# Fitting a helical minibinder to a sigma-24 subunit

An ECF-subfamily sigma-24 subunit of RNA polymerase poses a mixed chemical problem: its helices present hydrocarbon and aromatic side chains close to charged ones, with exposed loop backbone nearby. A binder must cover the nonpolar surface without stranding polar groups. Here a 70-residue minibinder meets the site with two helices.

Target sequence: MSTNATDIELINGCINNNRKAQERLYKKFYGPMASICLRYTRNQEDAIEVLHNGFLKVFKNIHTYDMSRASLYTWVRTIIINSSIDFVRQRSKFHTHIELEKVDEPAIDADAIQRMSSHEVLLLVQKLSPATQTVFNLYVVEGYNHREIANLLGISEGTSKWHLSEARKQLQKLLQTLQV

Starting binder: MDNKEIVEMEEELIKKPVKQFIQIVFDPEIKDEEEREKQLEKLRKKIRKERKKIDELINEELNEIEKKNQ

Folding the sequences together gives this model.
Amino acid sequence: MSTNATDIELINGCINNNRKAQERLYKKFYGPMASICLRYTRNQEDAIEVLHNGFLKVFKNIHTYDMSRASLYTWVRTIIINSSIDFVRQRSKFHTHIELEKVDEPAIDADAIQRMSSHEVLLLVQKLSPATQTVFNLYVVEGYNHREIANLLGISEGTSKWHLSEARKQLQKLLQTLQV
Amino acid sequence: MDNKEIVEMEEELIKKPVKQFIQIVFDPEIKDEEEREKQLEKLRKKIRKERKKIDELINEELNEIEKKNQ
Repeated sequence: MSTNATDIELINGCINNNRKAQERLYKKFYGPMASICLRYTRNQEDAIEVLHNGFLKVFKNIHTYDMSRASLYTWVRTIIINSSIDFVRQRSKFHTHIELEKVDEPAIDADAIQRMSSHEVLLLVQKLSPATQTVFNLYVVEGYNHREIANLLGISEGTSKWHLSEARKQLQKLLQTLQV
Repeated sequence: MDNKEIVEMEEELIKKPVKQFIQIVFDPEIKDEEEREKQLEKLRKKIRKERKKIDELINEELNEIEKKNQ
């Protein structure tokens, strides 16, 4: 495909450590990748750190990229998500969870949920606890199953399921504060 | 389309699956955990398929932006 030919020249430049090629790859993907990093962090400064660490890995590993298996975008995106995971794992525990008492909670207003903007949804995700936020993104946004999440994070499938249940509890509290 | 528009498109595309998750986990008609898990797995499979399509679209749009800048 014609897009593959354009990417081949960019990839070869990056493999040869050509600074112009590296700048072109960074500029090409910066915006979408920064957006991804924001979903795994709580602020812009952390997102920038994750992003730059991710691009260092892109340049280090571009020689292994196989265009028959994925587009360059998809391959870069995967590395950025893994960089985000590594950032959270260094700063958060995924294995520690506390049994909580169940409480009866009010019904959630479905119409209010449907009216939420994209920005409000991002802020909601960012308010989840860091370990739960990571599992939530992998399951709900990326569509990874619990086995895949367990392998990526070095946790059990049961722990992955627990974080999704914990996300439900945290979301209930967060959404109740939005109902005025 | 520029990088800002692609970022906005990505943010819009995550809005739907997050809202669908919320609808399932707070659906009063889903009474037990096993049924909730079934509904979430069905949603996850759909999200996985849609993510692949979205990634292909974004890849094409990024290539078009790069061509205009050269």

All structures and binding effects here, however reasonable, are computed rather than measured. Each variant is compared with the reference, the best design so far. Mutated residues belong to the binder, and the partners they touch belong to the target.

## K19->R/R51->K/E60->K/N63->H

K19 hydrogen-bonds to the target backbone at Q114 and M116, R51 lies against the like-charged R77, N63 bonds to K28, and E60 has no steady partner. Predicted affinity is essentially unchanged. R19 drops the backbone bonds, but binder K15 picks one up at M116, possibly compensating.

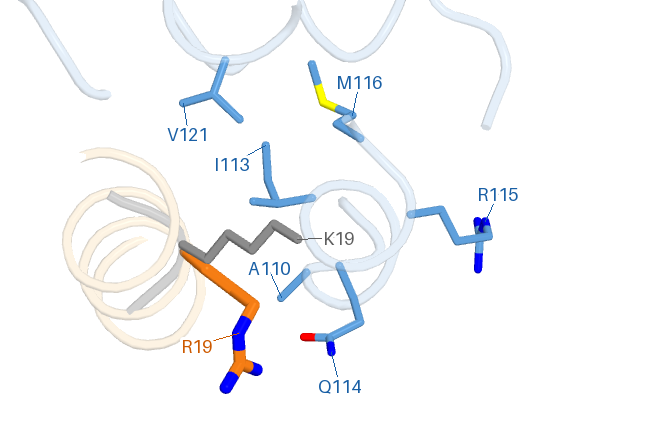
K19->R near target I113, Q114 and M116, with the old side chain gray, the new one orange and target residues blue. The close-ups each come from a single predicted structure, whose polar contacts are dashed; some don't hold up in repeat predictions, and the text doesn't count them.

## E11->T/K15->Q/R48->H

E11 grazes target S118, K15 rests on it, and R48 contacts G143 and Y144 while pairing with E148. Computed binding holds level. T11 and Q15 both sit against S118, and H48 gives up the salt bridge, which appears dispensable in this combination.

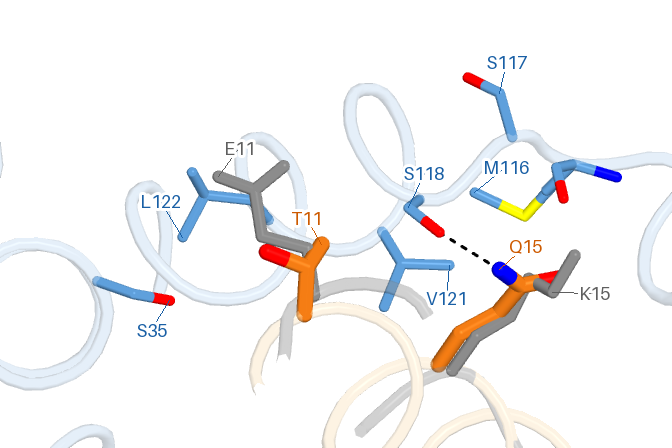
K15->Q and E11->T near target S35, S118 and V121.

## V25->N/F26->I/E41->D

V25 touches target R168, F26 nestles among I108, R168, L171 and Q172, and E41 makes a backbone hydrogen bond with Y139. The variant comes out far behind in the prediction. No reliable pose emerges, so lost nonpolar packing is only a guess at the cause.

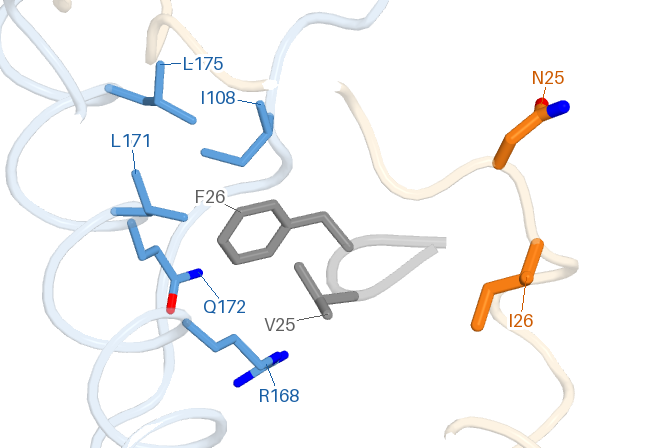
F26->I and V25->N, laid onto the reference pose near target I108, R168 and L171.

## L13->F/F21->Y/D55->N

L13 has no steady partner, F21 lies against target F136, V140, L164 and L171, and D55 touches Y73 and pairs with R77. Predicted affinity increases, and this variant becomes the reference. Y21 keeps most of the packing and hydrogen-bonds to R168, plausibly suiting a nonpolar patch with a polar rim. F13 skims V141 and N55 stays on Y73; no mutation can be credited alone.

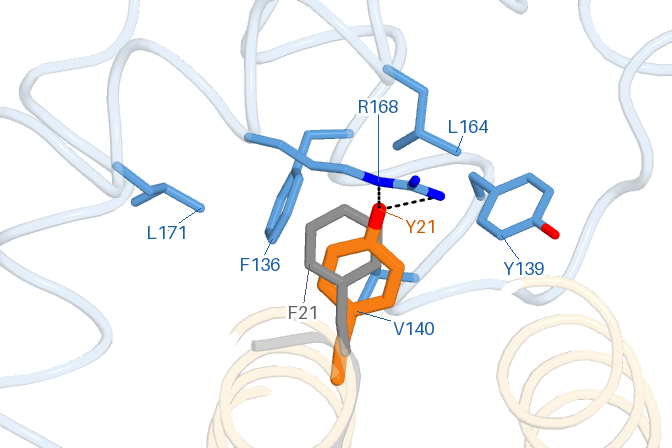
F21->Y among target F136, Y139, V140, L164 and R168.

## R44->W/R48->N/K67->N

R44 lies along target Y139, G143 and N145, R48 pairs with E148, and K67 brushes N4. This combination underperforms in silico. W44 makes new backbone hydrogen bonds, while N48 retains only the bond to G143. Removing both arginines near an acidic residue may cost more than tryptophan returns.

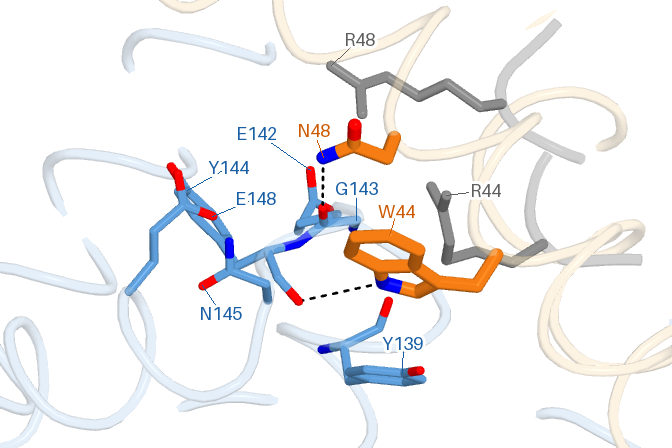
R44->W and R48->N beside target Y139, G143, Y144 and E148.

## L40->F/I47->L/N55->Y/E56->K

L40 grazes target Y139 and R168, I47 contacts V140, N55 touches Y73, and E56 hydrogen-bonds to S71 and T74. Computed binding goes down. F40 reaches R168 and Y55 bonds to R77, but L47 loosens and K56 finds no partner. Lysine cannot accept hydrogen bonds as glutamate does, which may contribute.

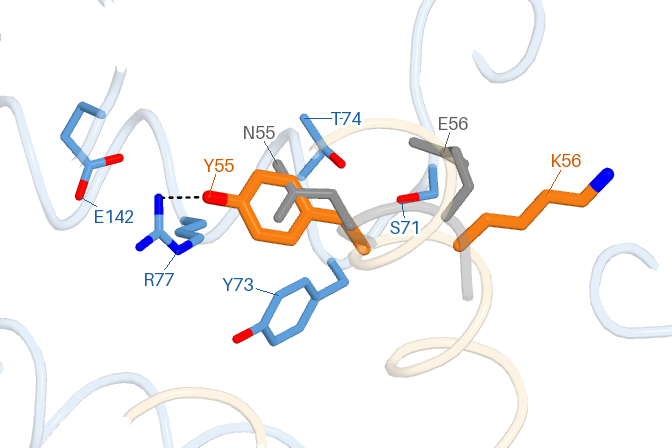
N55->Y and E56->K near target S71, Y73, T74 and R77.

## I14->W/Y21->D/R44->Y

I14 rests on target R39 and V141, Y21 on the patch around F136, and R44 on Y139 and G143. Predicted affinity decreases sharply, and the model settles on no trustworthy pose. Placing aspartate against nonpolar surface is a likely liability, though either new ring could also interfere.

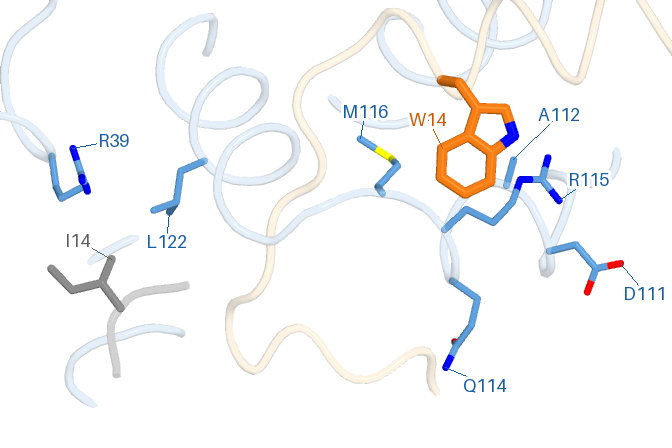
I14->W, laid onto the reference pose near target R39, M116 and L122.

## E10->N/I22->T/R48->Y/E66->K

E10 pairs with target R77 and bonds to Y73, I22 touches I113, R48 pairs with E148, and E66 with R24 and K28. The variant falls far behind in the prediction. The pose shifts, T22 leaves I113, and K66 loses steady contact. Although N10 and Y48 form hydrogen bonds, all these salt bridges vanish, suggesting a poorer charge match.

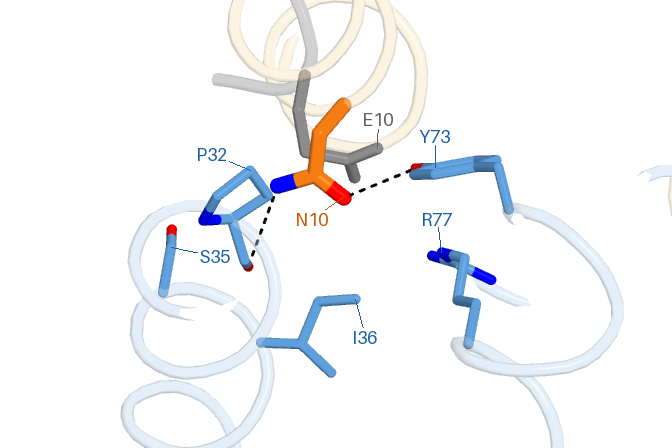
E10->N near target P32, Y73 and R77.

## E10->A/K19->R/E66->K

E10 and E66 engage the target's basic residues, while K19 bonds to the Q114 and M116 backbone. Computed binding drops steeply. The binder again shifts, with A10 on P32 and Y73, R19 bonded to backbone, and K66 unpartnered. Since K19->R appeared earlier in a neutral variant, losing the glutamates is the likelier cause.

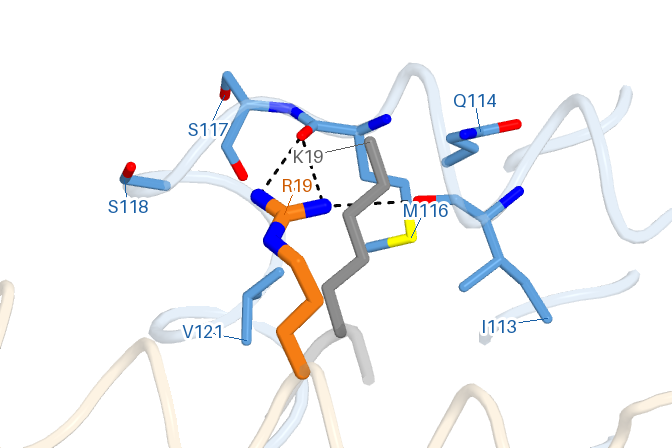
K19->R beside target I113, Q114 and M116.

## I14->T/K15->R/K19->I/N59->H

I14 contacts target R39 and V141, K15 touches S118, K19 bonds to the Q114 and M116 backbone, and N59 lies on S71 and Y73. The variant outperforms in silico and becomes the reference. R15 takes over the backbone bonds while I19 settles against I113 and V121, an exchange that may satisfy both polar and nonpolar groups. T14 bonds to R39 and H59 to D7, so the credit cannot be divided.

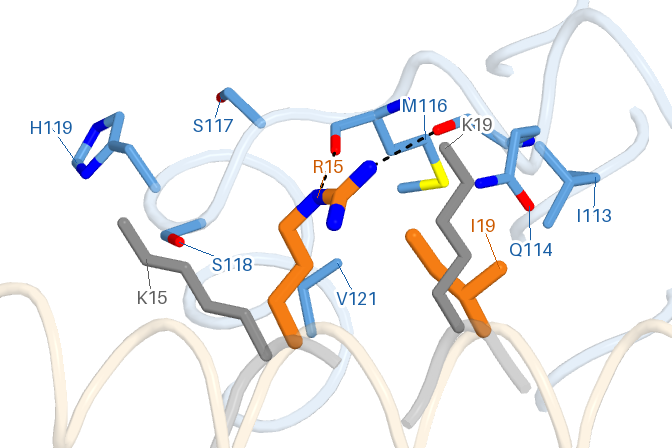
K19->I and K15->R near target I113, Q114, M116 and V121.

## V18->L/E37->P/R44->L/N55->A

V18 sits against target V121 and F136, R44 bonds to the G143 backbone, N55 touches Y73 and R77, and E37 has no steady partner. These mutations are predicted to weaken binding greatly. The pose shifts: L18 adds V141, but L44 loses the backbone bond and A55 leaves its partners. Proline may also distort the second helix.

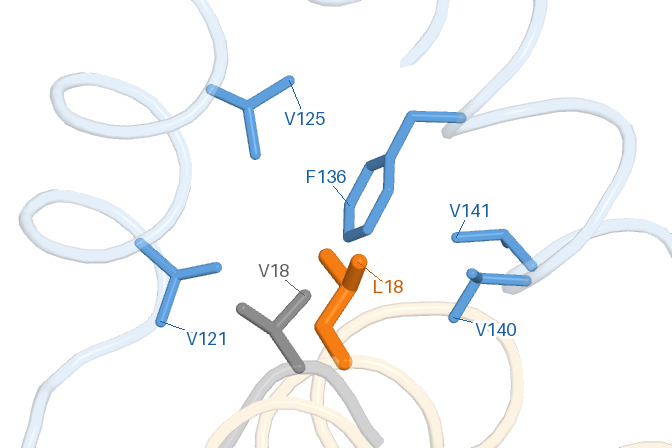
V18->L among target V121, F136 and V141.

## I6->L/V18->W/F26->I

I6 grazes target P32, V18 contacts V121 and F136, and F26 spans I108, R168, L171, Q172 and L175. Predicted affinity decreases. W18 touches more surface and bonds to N137, but L6 loses contact and I26 reaches only A110 and L175. The extra bulk may crowd the interface, or fail to repay the lost phenyl ring.

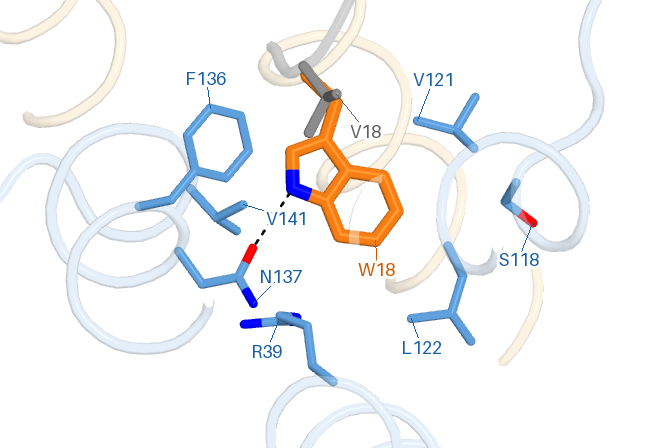
V18->W among target R39, V121, F136 and N137.

## L40->I/H59->N/N63->D/E66->D

L40 skims target Y139, H59 bonds to D7, N63 bonds to K28, and E66 pairs with R24 and K28. Computed binding hardly moves. I40 rests on Y139 and N59 bonds to the Y73 backbone. D63 pairs with K28 and D66 with R24, probably preserving the charge match despite nearby D7.

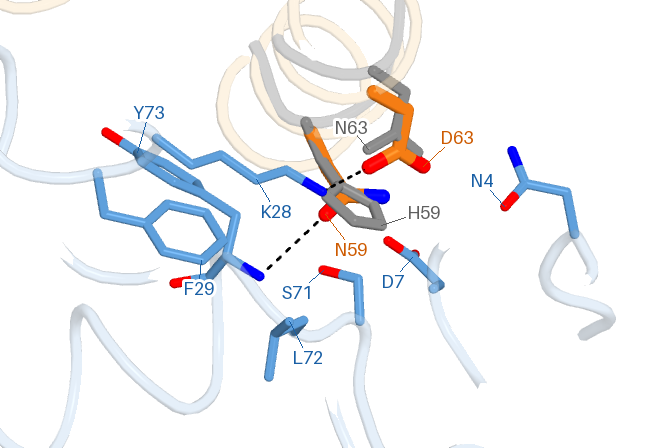
H59->N and N63->D near target D7, K28, S71 and Y73.

## E10->W/P17->Y/R48->N/N55->W

E10 now pairs with both target R39 and R77, P17 touches V140, R48 pairs with E148, and N55 contacts Y73 and R77. The variant comes out behind in the prediction. W10 and W55 both reach P32, Y17 only brushes V140, and N48 bonds to G143. Aromatic packing apparently does not replace the lost salt bridges.

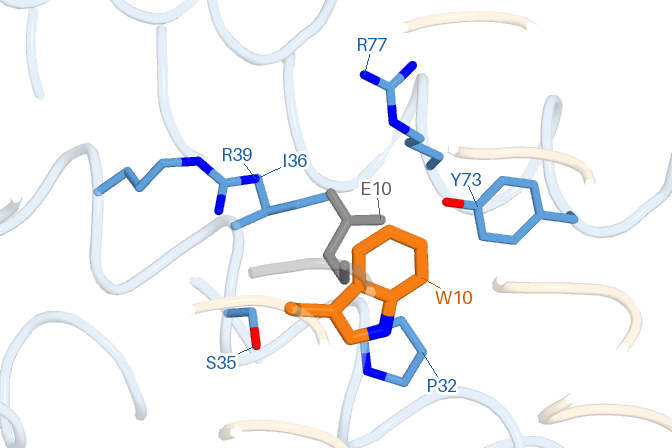
E10->W near target P32, S35, R39 and R77.

## Q23->L/V25->A/E66->D

Q23 hydrogen-bonds to target Q114, V25 touches R168, and E66 pairs with R24 and K28. In silico, the variant ties with the reference. L23 trades its bond for packing around I113, A25 still meets R168, and D66 keeps both salt bridges, suggesting that charge matters more than length there.

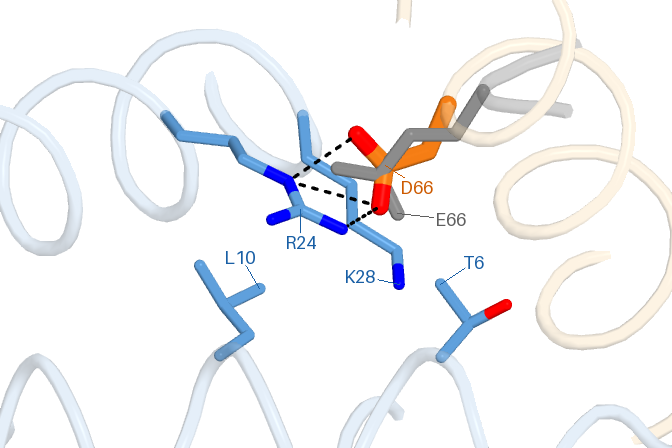
E66->D near target T6, R24 and K28.

## F13->K/R15->K/E41->K/N55->S

F13 grazes target V141, R15 bonds to the Q114 and M116 backbone, E41 brushes Y139, and N55 touches Y73 and R77. Computed binding goes down markedly. In the shifted pose, K15 lacks the backbone bonds, and K41 and S55 have no steady partners. K13 lands against R77, where repulsion may add to the loss.

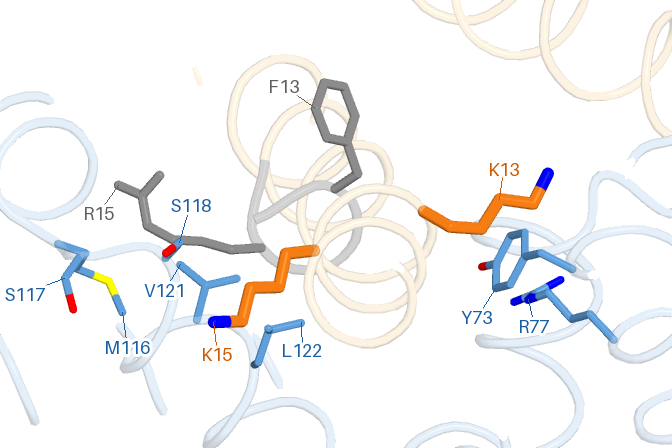
R15->K and F13->K near target R77, M116 and L122.

## R15->M/R48->Q/K67->A

R15 holds the target's Q114 and M116 backbone, R48 pairs with E148, and K67 has no steady partner. Predicted affinity decreases. M15 lies on S118, V121 and L122, and Q48 only skims its neighbors. With isoleucine at binder position 19, neither side chain can donate to that backbone, a plausible cost.

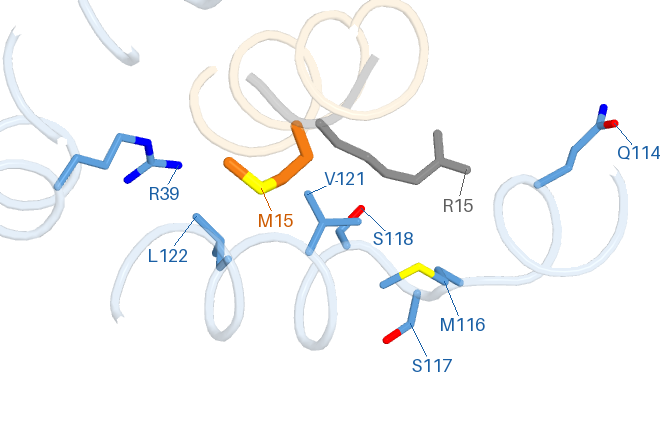
R15->M near target Q114, M116, S118 and V121.

## What the target asks of a binder

The best design carries L13->F/F21->Y/D55->N and I14->T/K15->R/K19->I/N59->H. It outperforms the start in silico and has a confidently modelled interface.

Final binder: MDNKEIVEMEEEFTRKPVIQYIQIVFDPEIKDEEEREKQLEKLRKKIRKERKKINELIHEELNEIEKKNQ

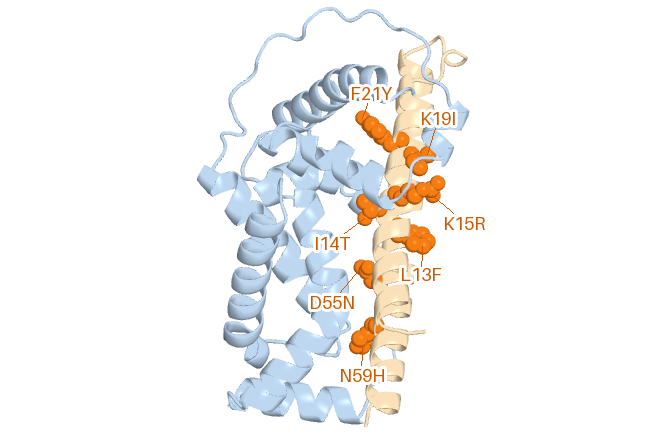
The final complex, with the target pale blue, the binder pale orange and side chains that differ from the start as orange spheres.

Because mutations came in groups, preferences at single positions are inferences. The predictions favor a nonpolar face on the binder's first helix: compact V18 against target V121 and F136, I19 and I22 against I113, and rings at 21 and 26 against the patches around V140 and L171. Beside it, they favor a donor for the target's Q114 and M116 backbone, supplied here by R15.

They also favor acids at binder position 10, facing target R39 and R77, and at 66, facing R24 and K28, where aspartate serves too. On the second helix, binder R44 and R48 follow the target loop around G143, although 48 tolerates histidine in one combination, while N55, E56 and H59 meet the surface around Y73.

The predictions argue against lysine facing the basic patches, aspartate at 21, proline within a helix, and bulky replacements that add contacts at the expense of well-matched polar ones.